# Mutating a minibinder against a CBS domain-containing protein

The target is a CBS domain-containing protein from Bacillota.

Target sequence: MNILVLLIPKSQVEFVEDTFTIRQTIEKMSHHHYSAIPVINGKGEYVGTIKEGDLLWYIKENCDLNYKNAEHICIKEINRIKDNIAINSRQTVEELLDLSMEQNFIPVVDDFNHFIGIVTRKSIIKYLIKNKN

Starting binder: NVEELKELLLIILRELLEEYSDEGDYGYIDGRDPEGQKILELFKDAIHLYRRYKRRKAEEEEEDEEEEEEDDQ

In silico complex, binder last:
């Protein structure tokens, strides 16, 4: 089984660039009601996952953070507690299933670490229902 | 049997996931929420049953091959 069959392609996934400001990231996550969002750099490479908790901890540690500061600080400066582990598109379904037990979604990358999409628990379940082998 | 149990669990899990969270949050399951914790446990159970099913099928194929390879055939 090829994990690309389970892929939700990058064109259908919301993500942020590491040059996004804290405000831009909060607004995008709030608009879509996301608890986590993939972070990509300018070369299209997967660099990590921003979670609501990461933003909350930054705000808590920076009590003087105000509206203008949030518009000038890039999310690459935020300490992320734990990034979602990406899987290479050539890796096995068994490795994908292992990650799915620990992560709500699995970023998928090519051999050059370019972000090509995600796999979700819902996509896995839908696939397993349709493919009885 | 394991195959029937696996299929039933997957169907139930799909329905639970669709009711628990919208597609927009990638089917997020909050393991700290009691309902979310139960759904996550079911998801893990479904994966374990799928793996048991695949393992059993591989063993059945291996046993059939050994029977065909015995010398007195």
């Amino acid at each position: 089984m090829n994990i690309l069959v389970l892929l939700i392609p990058k064109s259908q996934v919301e993500f942020v660039e590491d040059t996004f400001t804290i405000r831009q990231t909060i607004e995008k996550m709030s608009h879509h009601h996301y608890s986590a969002i993939p972070v990509i750099n300018g070369k299209g490479e997967y660099v990590g996952t921003i979670k609501e908790g990461d933003l909350l901890w930054y705000i808590k540690e920076n009590c003087d953070l105000n509206y203008k500061n949030a518009e000038h600080i890039c999310i690459k400066e935020i300490n992320r507690i734990k990034d979602n582990i990406a899987i290479n598109s050539r890796q096995t379904v068994e490795e994908l299933l292992d990650l799915s037990m620990e992560q709500n979604f699995i970023p998928v990358v090519d051999d050059f670490n370019h972000f090509i999409g995600i796999v979700t628990r819902k996509s896995i379940i839908k696939y397993l229902i349709k493919n009885k082998n | 049997n394991v195959e029937e149990l696996k299929e039933l669990l997957l169907i139930i899990l799909r329905e639970l996931l669709e009711e628990y969270s919208d597609e927009g949050d990638y089917g997020y399951i909050d393991g700290r929420d009691p309902e979310g914790q139960k759904i996550l446990e079911l998801f893990k159970d479904a994966i374990h049953l799928y793996r048991r099913y695949k393992r059993r099928k591989a063993e059945e194929e291996e046993e059939d091959e050994e029977e065909e390879e015995e010398d007195d055939q």

All structures and effects described here are computed predictions, and none has been checked by experiment.

## 1. F43W

F43, in the binder's second helix, packs against target S100, R121 and I125. Predicted affinity after F43W stands far above that of the starting design, and this mutant becomes the reference.

W43 keeps those contacts, reaches target I124, and hydrogen-bonds to S100, including its backbone. The indole probably fills the site more completely while supplying a donor that phenylalanine lacks.

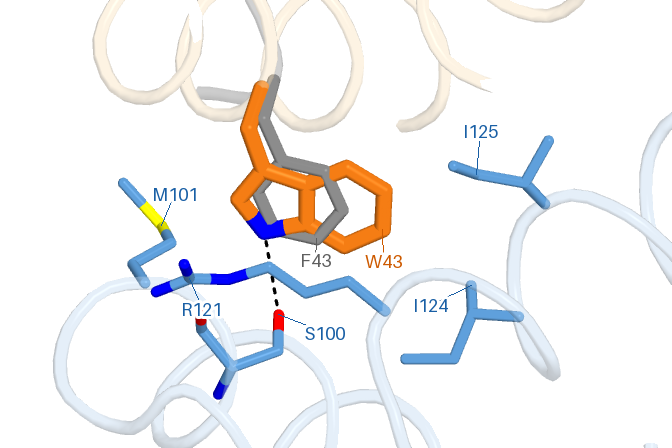
F43W beside target S100, M101, R121, I124 and I125, with the old side chain gray, the new one orange and target residues blue. Here and below, any dashes link polar atoms that lie close in one sampled model; a bond that most other predictions lack is treated as absent in the text.

## 2. L13H+E23L+D25A+K54R

In the first helix, L13 packs against target I125, L128 and I129. Loop residue D25 touches target Y34, while E23 and K54 have no stable partners. In silico, these mutations should sharply lower affinity.

The binder shifts, H13 trades target L128 for K126, and R54 forms a salt bridge with target E94. A polar imidazole on an aliphatic patch is a plausible cause, though its effect is not isolated.

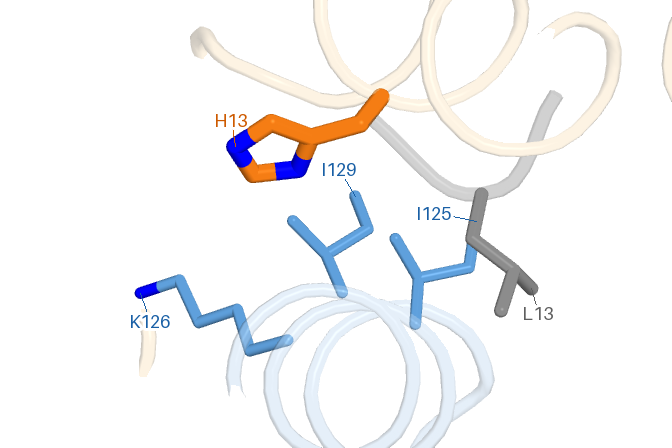
L13H with target I125, K126 and I129, the old binder superimposed on the new pose.

## 3. K6E+L10N+L16W+Y53E

Binder K6 and L10 lie against target K132, Y53 hydrogen-bonds to that lysine's backbone, and L16 grazes target I125. The combination pushes predicted binding steeply downward.

W16 reaches target R121 and K122, but E53 loses its partner and N10 only brushes target I129. Binder L13, L17 and Y20 also lose contacts, suggesting that the first helix sits less well.

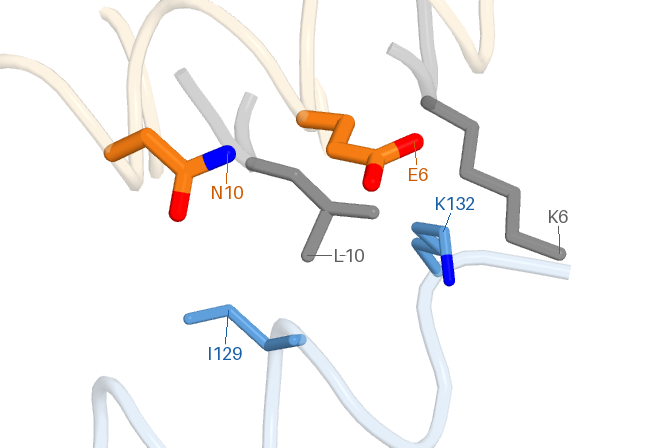
K6E and L10N with target I129 and K132, the old binder superimposed on the new pose.

## 4. Y20S

Y20, in the first helix, rests against target R121 and K122. The predicted binding outlook for Y20S is strongly negative.

S20 makes no lasting contact, and binder L13 slips off target L128 and I129. An aromatic ring can cover the long stems of arginine and lysine, and serine is probably too short to do so.

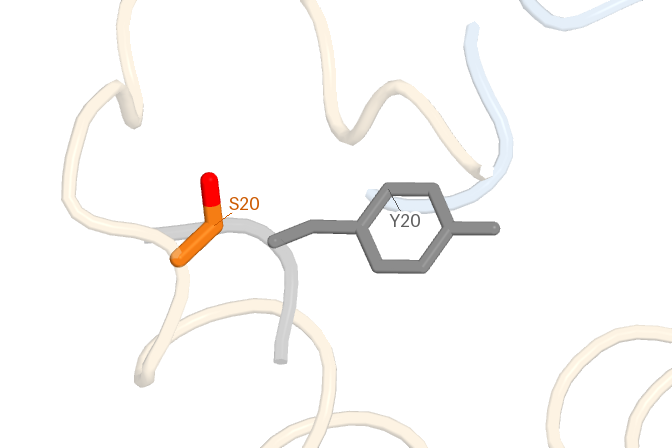
Y20S, with the old binder superimposed on the new pose and no target residue near enough to draw.

## 5. Y26P+G31D+K44R

Loop residue Y26 packs against target Y34, F105, I118 and T120 and hydrogen-bonds to the backbone of target E14. Binder G31 has no stable partner, and K44 touches target M101. The mutant shows much poorer predicted binding.

P26 retains only target Y34 and T120, R44 stays on M101, and D31 finds no partner. Lost aromatic packing or an altered loop shape could be responsible, but this mutant cannot separate them.

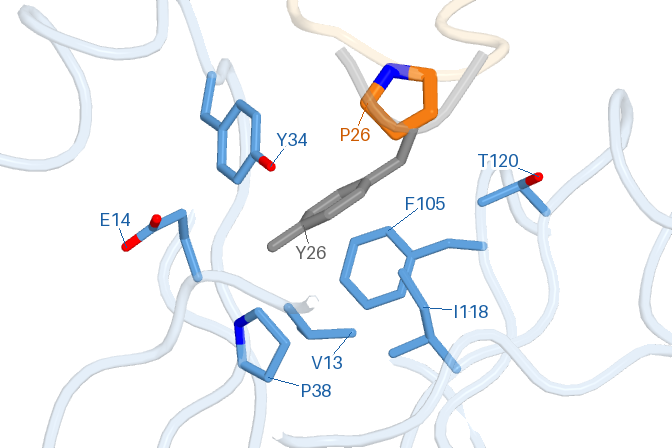
Y26P with target V13, E14, Y34, P38, F105, I118 and T120.

## 6. L10M

L10, in the first helix, packs against target K132. Predicted affinity after L10M stands about level with that of the reference, which is retained.

M10 makes the same contact, so either nonpolar chain seems adequate beside the lysine.

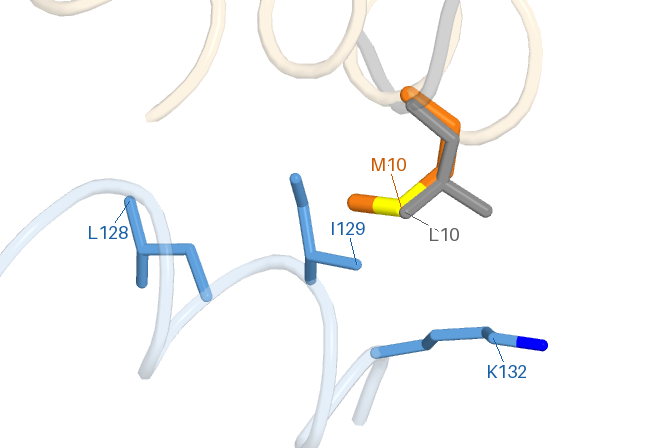
L10M with target L128, I129 and K132.

## 7. I47H

I47, in the second helix, packs against target L97 and M101. In silico, I47H should greatly lower affinity.

No reliable pose emerges, leaving the histidine's contacts unknown. The earlier packing suggests that a flat, polar ring is a poor substitute for isoleucine on this greasy surface.

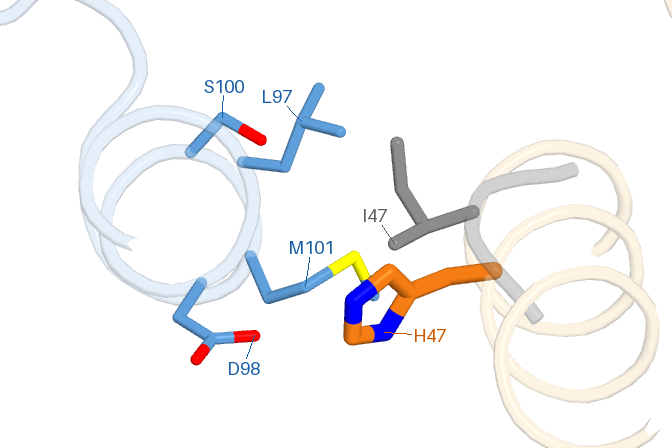
I47H with target L97, D98, S100 and M101.

## 8. L13Q+K44D+R51E

Binder L13 lies on target I125, L128 and I129, and K44 on target M101. R51, in the second helix, forms salt bridges with target E94 and D98 and hydrogen-bonds to the E94 backbone. Together, the mutations drive predicted binding far downward.

The pose is again too uncertain to read. E51 would face like charges and Q13 would bring an amide onto a hydrophobic patch, and either could contribute.

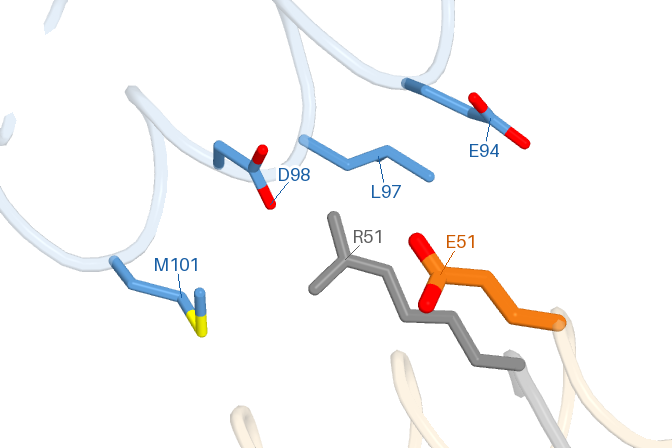
R51E with target E94, L97, D98 and M101.

## 9. S21T+Y26L+R51Q

Binder S21 grazes target K122, Y26 covers the patch around target Y34 and F105, and R51 pairs with target E94 and D98. The predicted binding outlook is negative.

T21 gains a hydrogen bond to target K122, while L26 keeps Y34, F105 and I118 but loses E14 and T120. Q51 hydrogen-bonds to target D98 without the salt bridges. The lost charge pairing may matter, although the smaller residue at 26 could share the cost.

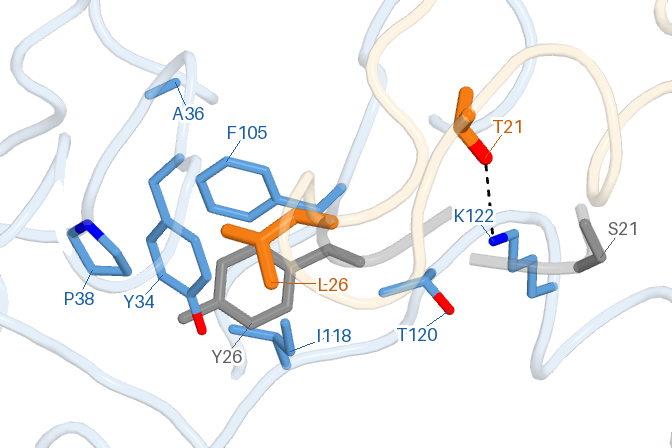
Y26L and S21T with target Y34, A36, P38, F105, I118, T120 and K122.

## 10. L10M+E23I+D25N+K54R

Binder L10 touches target K132 and D25 touches target Y34, while E23 and K54 lack regular partners. The mutant shows essentially unchanged predicted binding and is not kept.

N25 adds packing and hydrogen bonds with target S35, M10 stays on K132, and I23 and R54 remain unengaged. New hydrogen bonds need not bring a net gain, perhaps because they replace bonds to water.

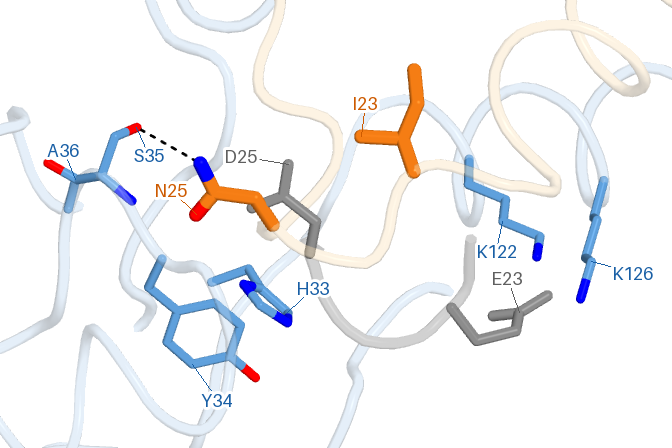
D25N and E23I with target H33, Y34, S35, A36, K122 and K126.

## 11. L10F+Y53F+K57S

Binder L10 packs against target K132. In the second helix, Y53 and K57 hydrogen-bond to the backbones of target K132 and N133, respectively. Predicted affinity stands roughly level with that of the reference, which stays in place.

F10 adds contact with target I129, while both hydrogen bonds disappear. These bonds to the target's tail may be worth little, or the extra packing may offset their loss.

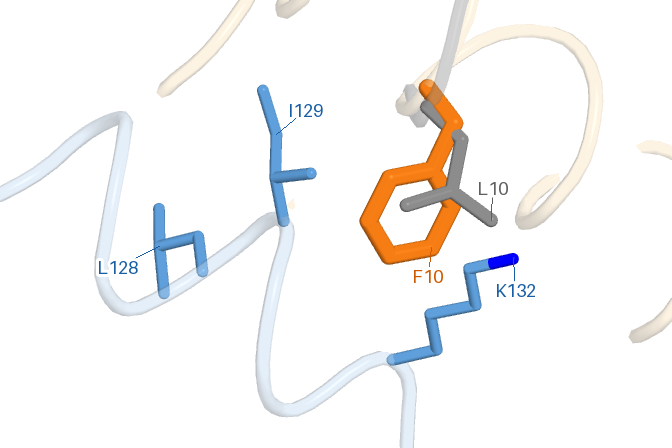
L10F with target L128, I129 and K132.

## 12. G31D

G31 lies in the binder's loop without a stable target contact. In silico, G31D should lower affinity substantially.

D31 has no partner either, yet the first helix rearranges its contacts: L13 leaves target L128 and I129, which binder L10 and R14 take up. Local contacts do not explain the loss, and an indirect effect through the backbone is possible. This mutation could also account for the result in mutant 5.

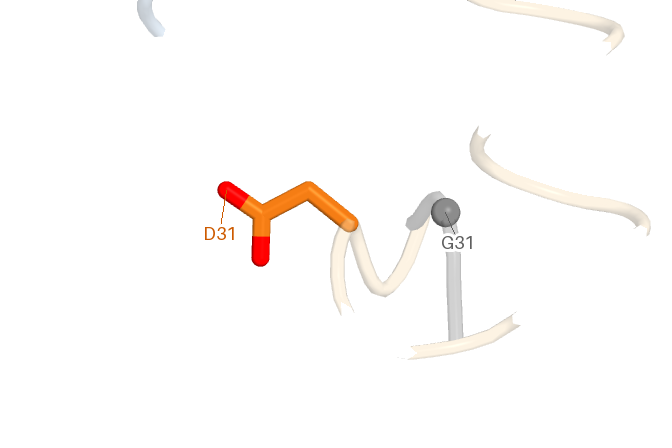
G31D, with no target residue near enough to draw.

## 13. H48R

H48, in the second helix, only skims target M101. H48R moves predicted binding neither up nor down to any real degree, and it is set aside.

R48 finds no stable partner, consistent with a position at the margin of the interface.

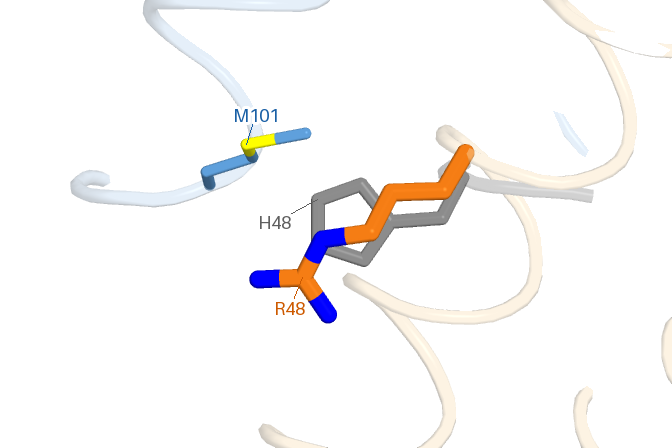
H48R with target M101.

## 14. R14Y

R14, in the first helix, lightly touches target I129. The predicted binding outlook for R14Y is decidedly poor.

Y14 packs against target K122, I125 and K126, and binder E18 gains a salt bridge with K122. However, binder L13 loses target L128 and I129, and K6 loses K132. The ring may win its contacts by displacing the helix from a better position.

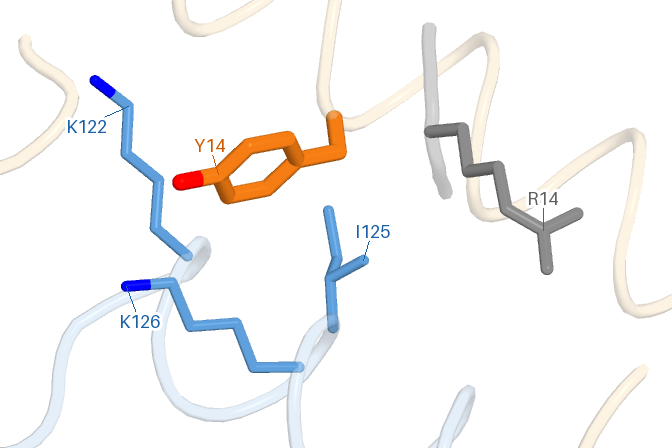
R14Y with target K122, I125 and K126, the old binder superimposed on the new pose.

## 15. E23I+D25G+G31D

Of these loop residues, only D25 has a regular contact, with target Y34. The mutant shows better predicted binding and becomes the reference, carrying all three mutations alongside W43.

G25 brushes target H33 and Y34, I23 and D31 have no stable partners, and binder Y20 gains a hydrogen bond to target R121. That bond also appears in the neutral mutants 6 and 13, so it is an unlikely explanation by itself. Since G31D alone is unfavorable, its effect appears to depend on the surrounding loop, perhaps on the freedom glycine gives position 25.

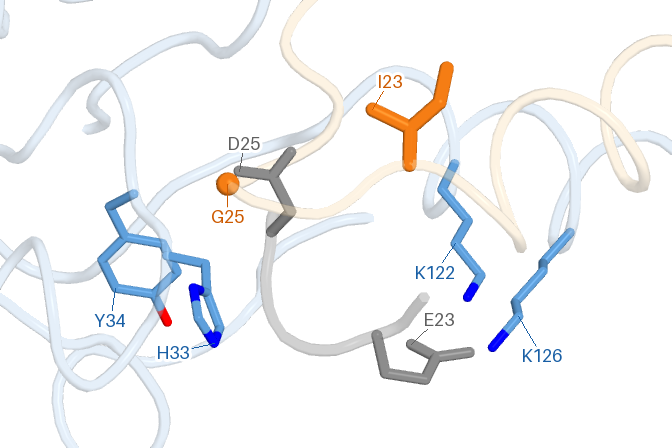
D25G and E23I with target H33, Y34, K122 and K126.

## 16. L17I

In the new reference, first-helix residue L17 packs against target I125, K126 and I129. Predicted affinity after L17I stands far below that of the reference.

I17 touches target K122 instead, and binder L16 and Y20 both lose target I125. Isoleucine branches closer to the backbone than leucine, which probably spoils the fit despite their similar hydrophobicity.

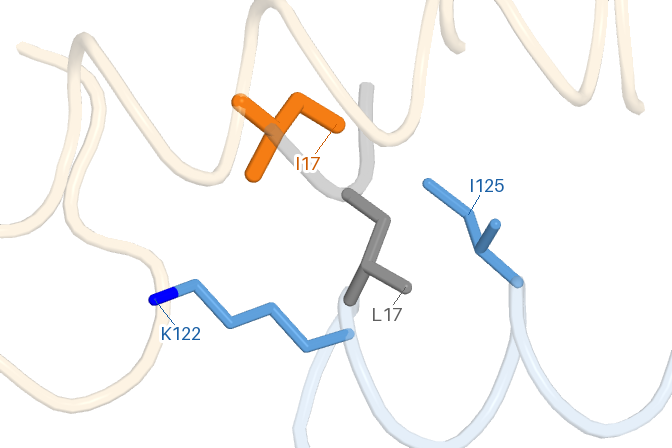
L17I with target K122 and I125, the old binder superimposed on the new pose.

## 17. I11A+G24P+Y26P+K44R

Binder I11 and G24 have no stable target contacts. Y26 covers target Y34, F105, I118 and T120 and bonds to the E14 backbone, while K44 touches target M101. In silico, this combination should raise affinity, and all four mutations are kept.

P24 packs against target H33, P26 keeps only Y34, and binder Y28 gains Y34, A36 and N104. R44 stays on target M101, and A11 remains unengaged. The prolines may stiffen the loop in a shape that presents Y28 well, though no single mutation can be credited. Y26P+K44R also belongs to mutant 5, a further sign that sequence context matters.

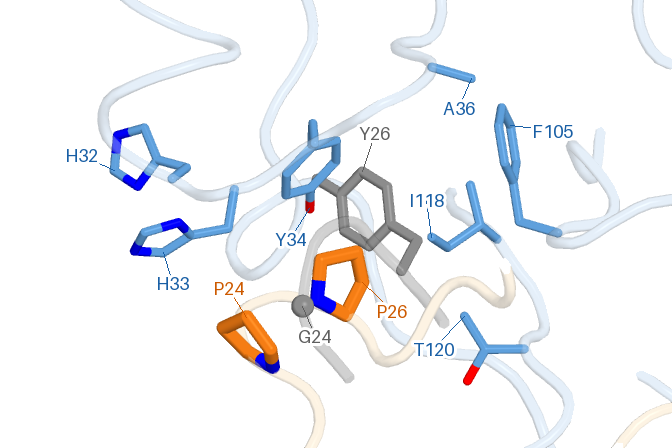
Y26P and G24P with target H32, H33, Y34, A36, F105, I118 and T120.

## What the predictions favor

Mutant 17 is the best design overall. It carries I11A+E23I+G24P+D25G+Y26P+G31D+F43W+K44R, has a confidently modelled interface, and is predicted to bind far better than the starting design.

Final binder: NVEELKELLLAILRELLEEYSDIPGPGYIDDRDPEGQKILELWRDAIHLYRRYKRRKAEEEEEDEEEEEEDDQ

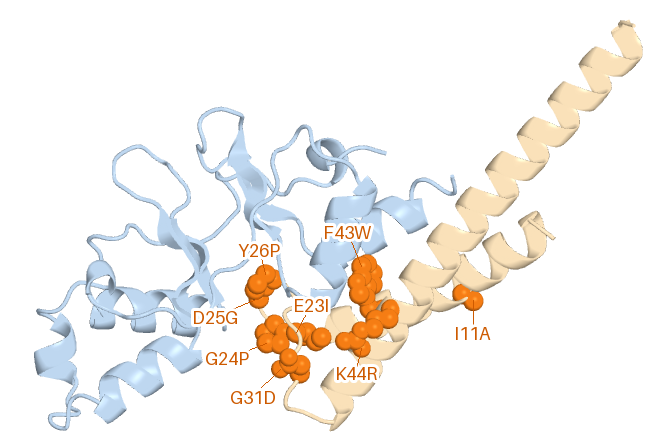
The final complex, with the target pale blue, the binder pale orange and side chains that differ from the start as orange spheres.

On the binder's second helix, the predictions favor tryptophan at 43, packing near target I124 and I125 and hydrogen-bonding to S100. They also favor an aliphatic residue at 47 against target L97 and M101, and probably a positive charge at 51 facing target E94 and D98.

On the first helix, they favor leucine at 17 and, less certainly, at 13, covering the target's I125, L128 and I129 patch. Position 20 suits an aromatic ring along target R121 and K122. Position 10 accepts several nonpolar residues, and 48 tolerates arginine.

The loop is best judged as a unit. Its favored form places P24, P26 and Y28 against the target surface around H33, Y34 and N104.

The predictions argue against polar residues at 47 and probably 13, isoleucine at 17, serine at 20, tyrosine at 14, an acid at 51, and G31D without accompanying loop changes. Added contacts appear to be of little use when they unseat the existing hydrophobic packing.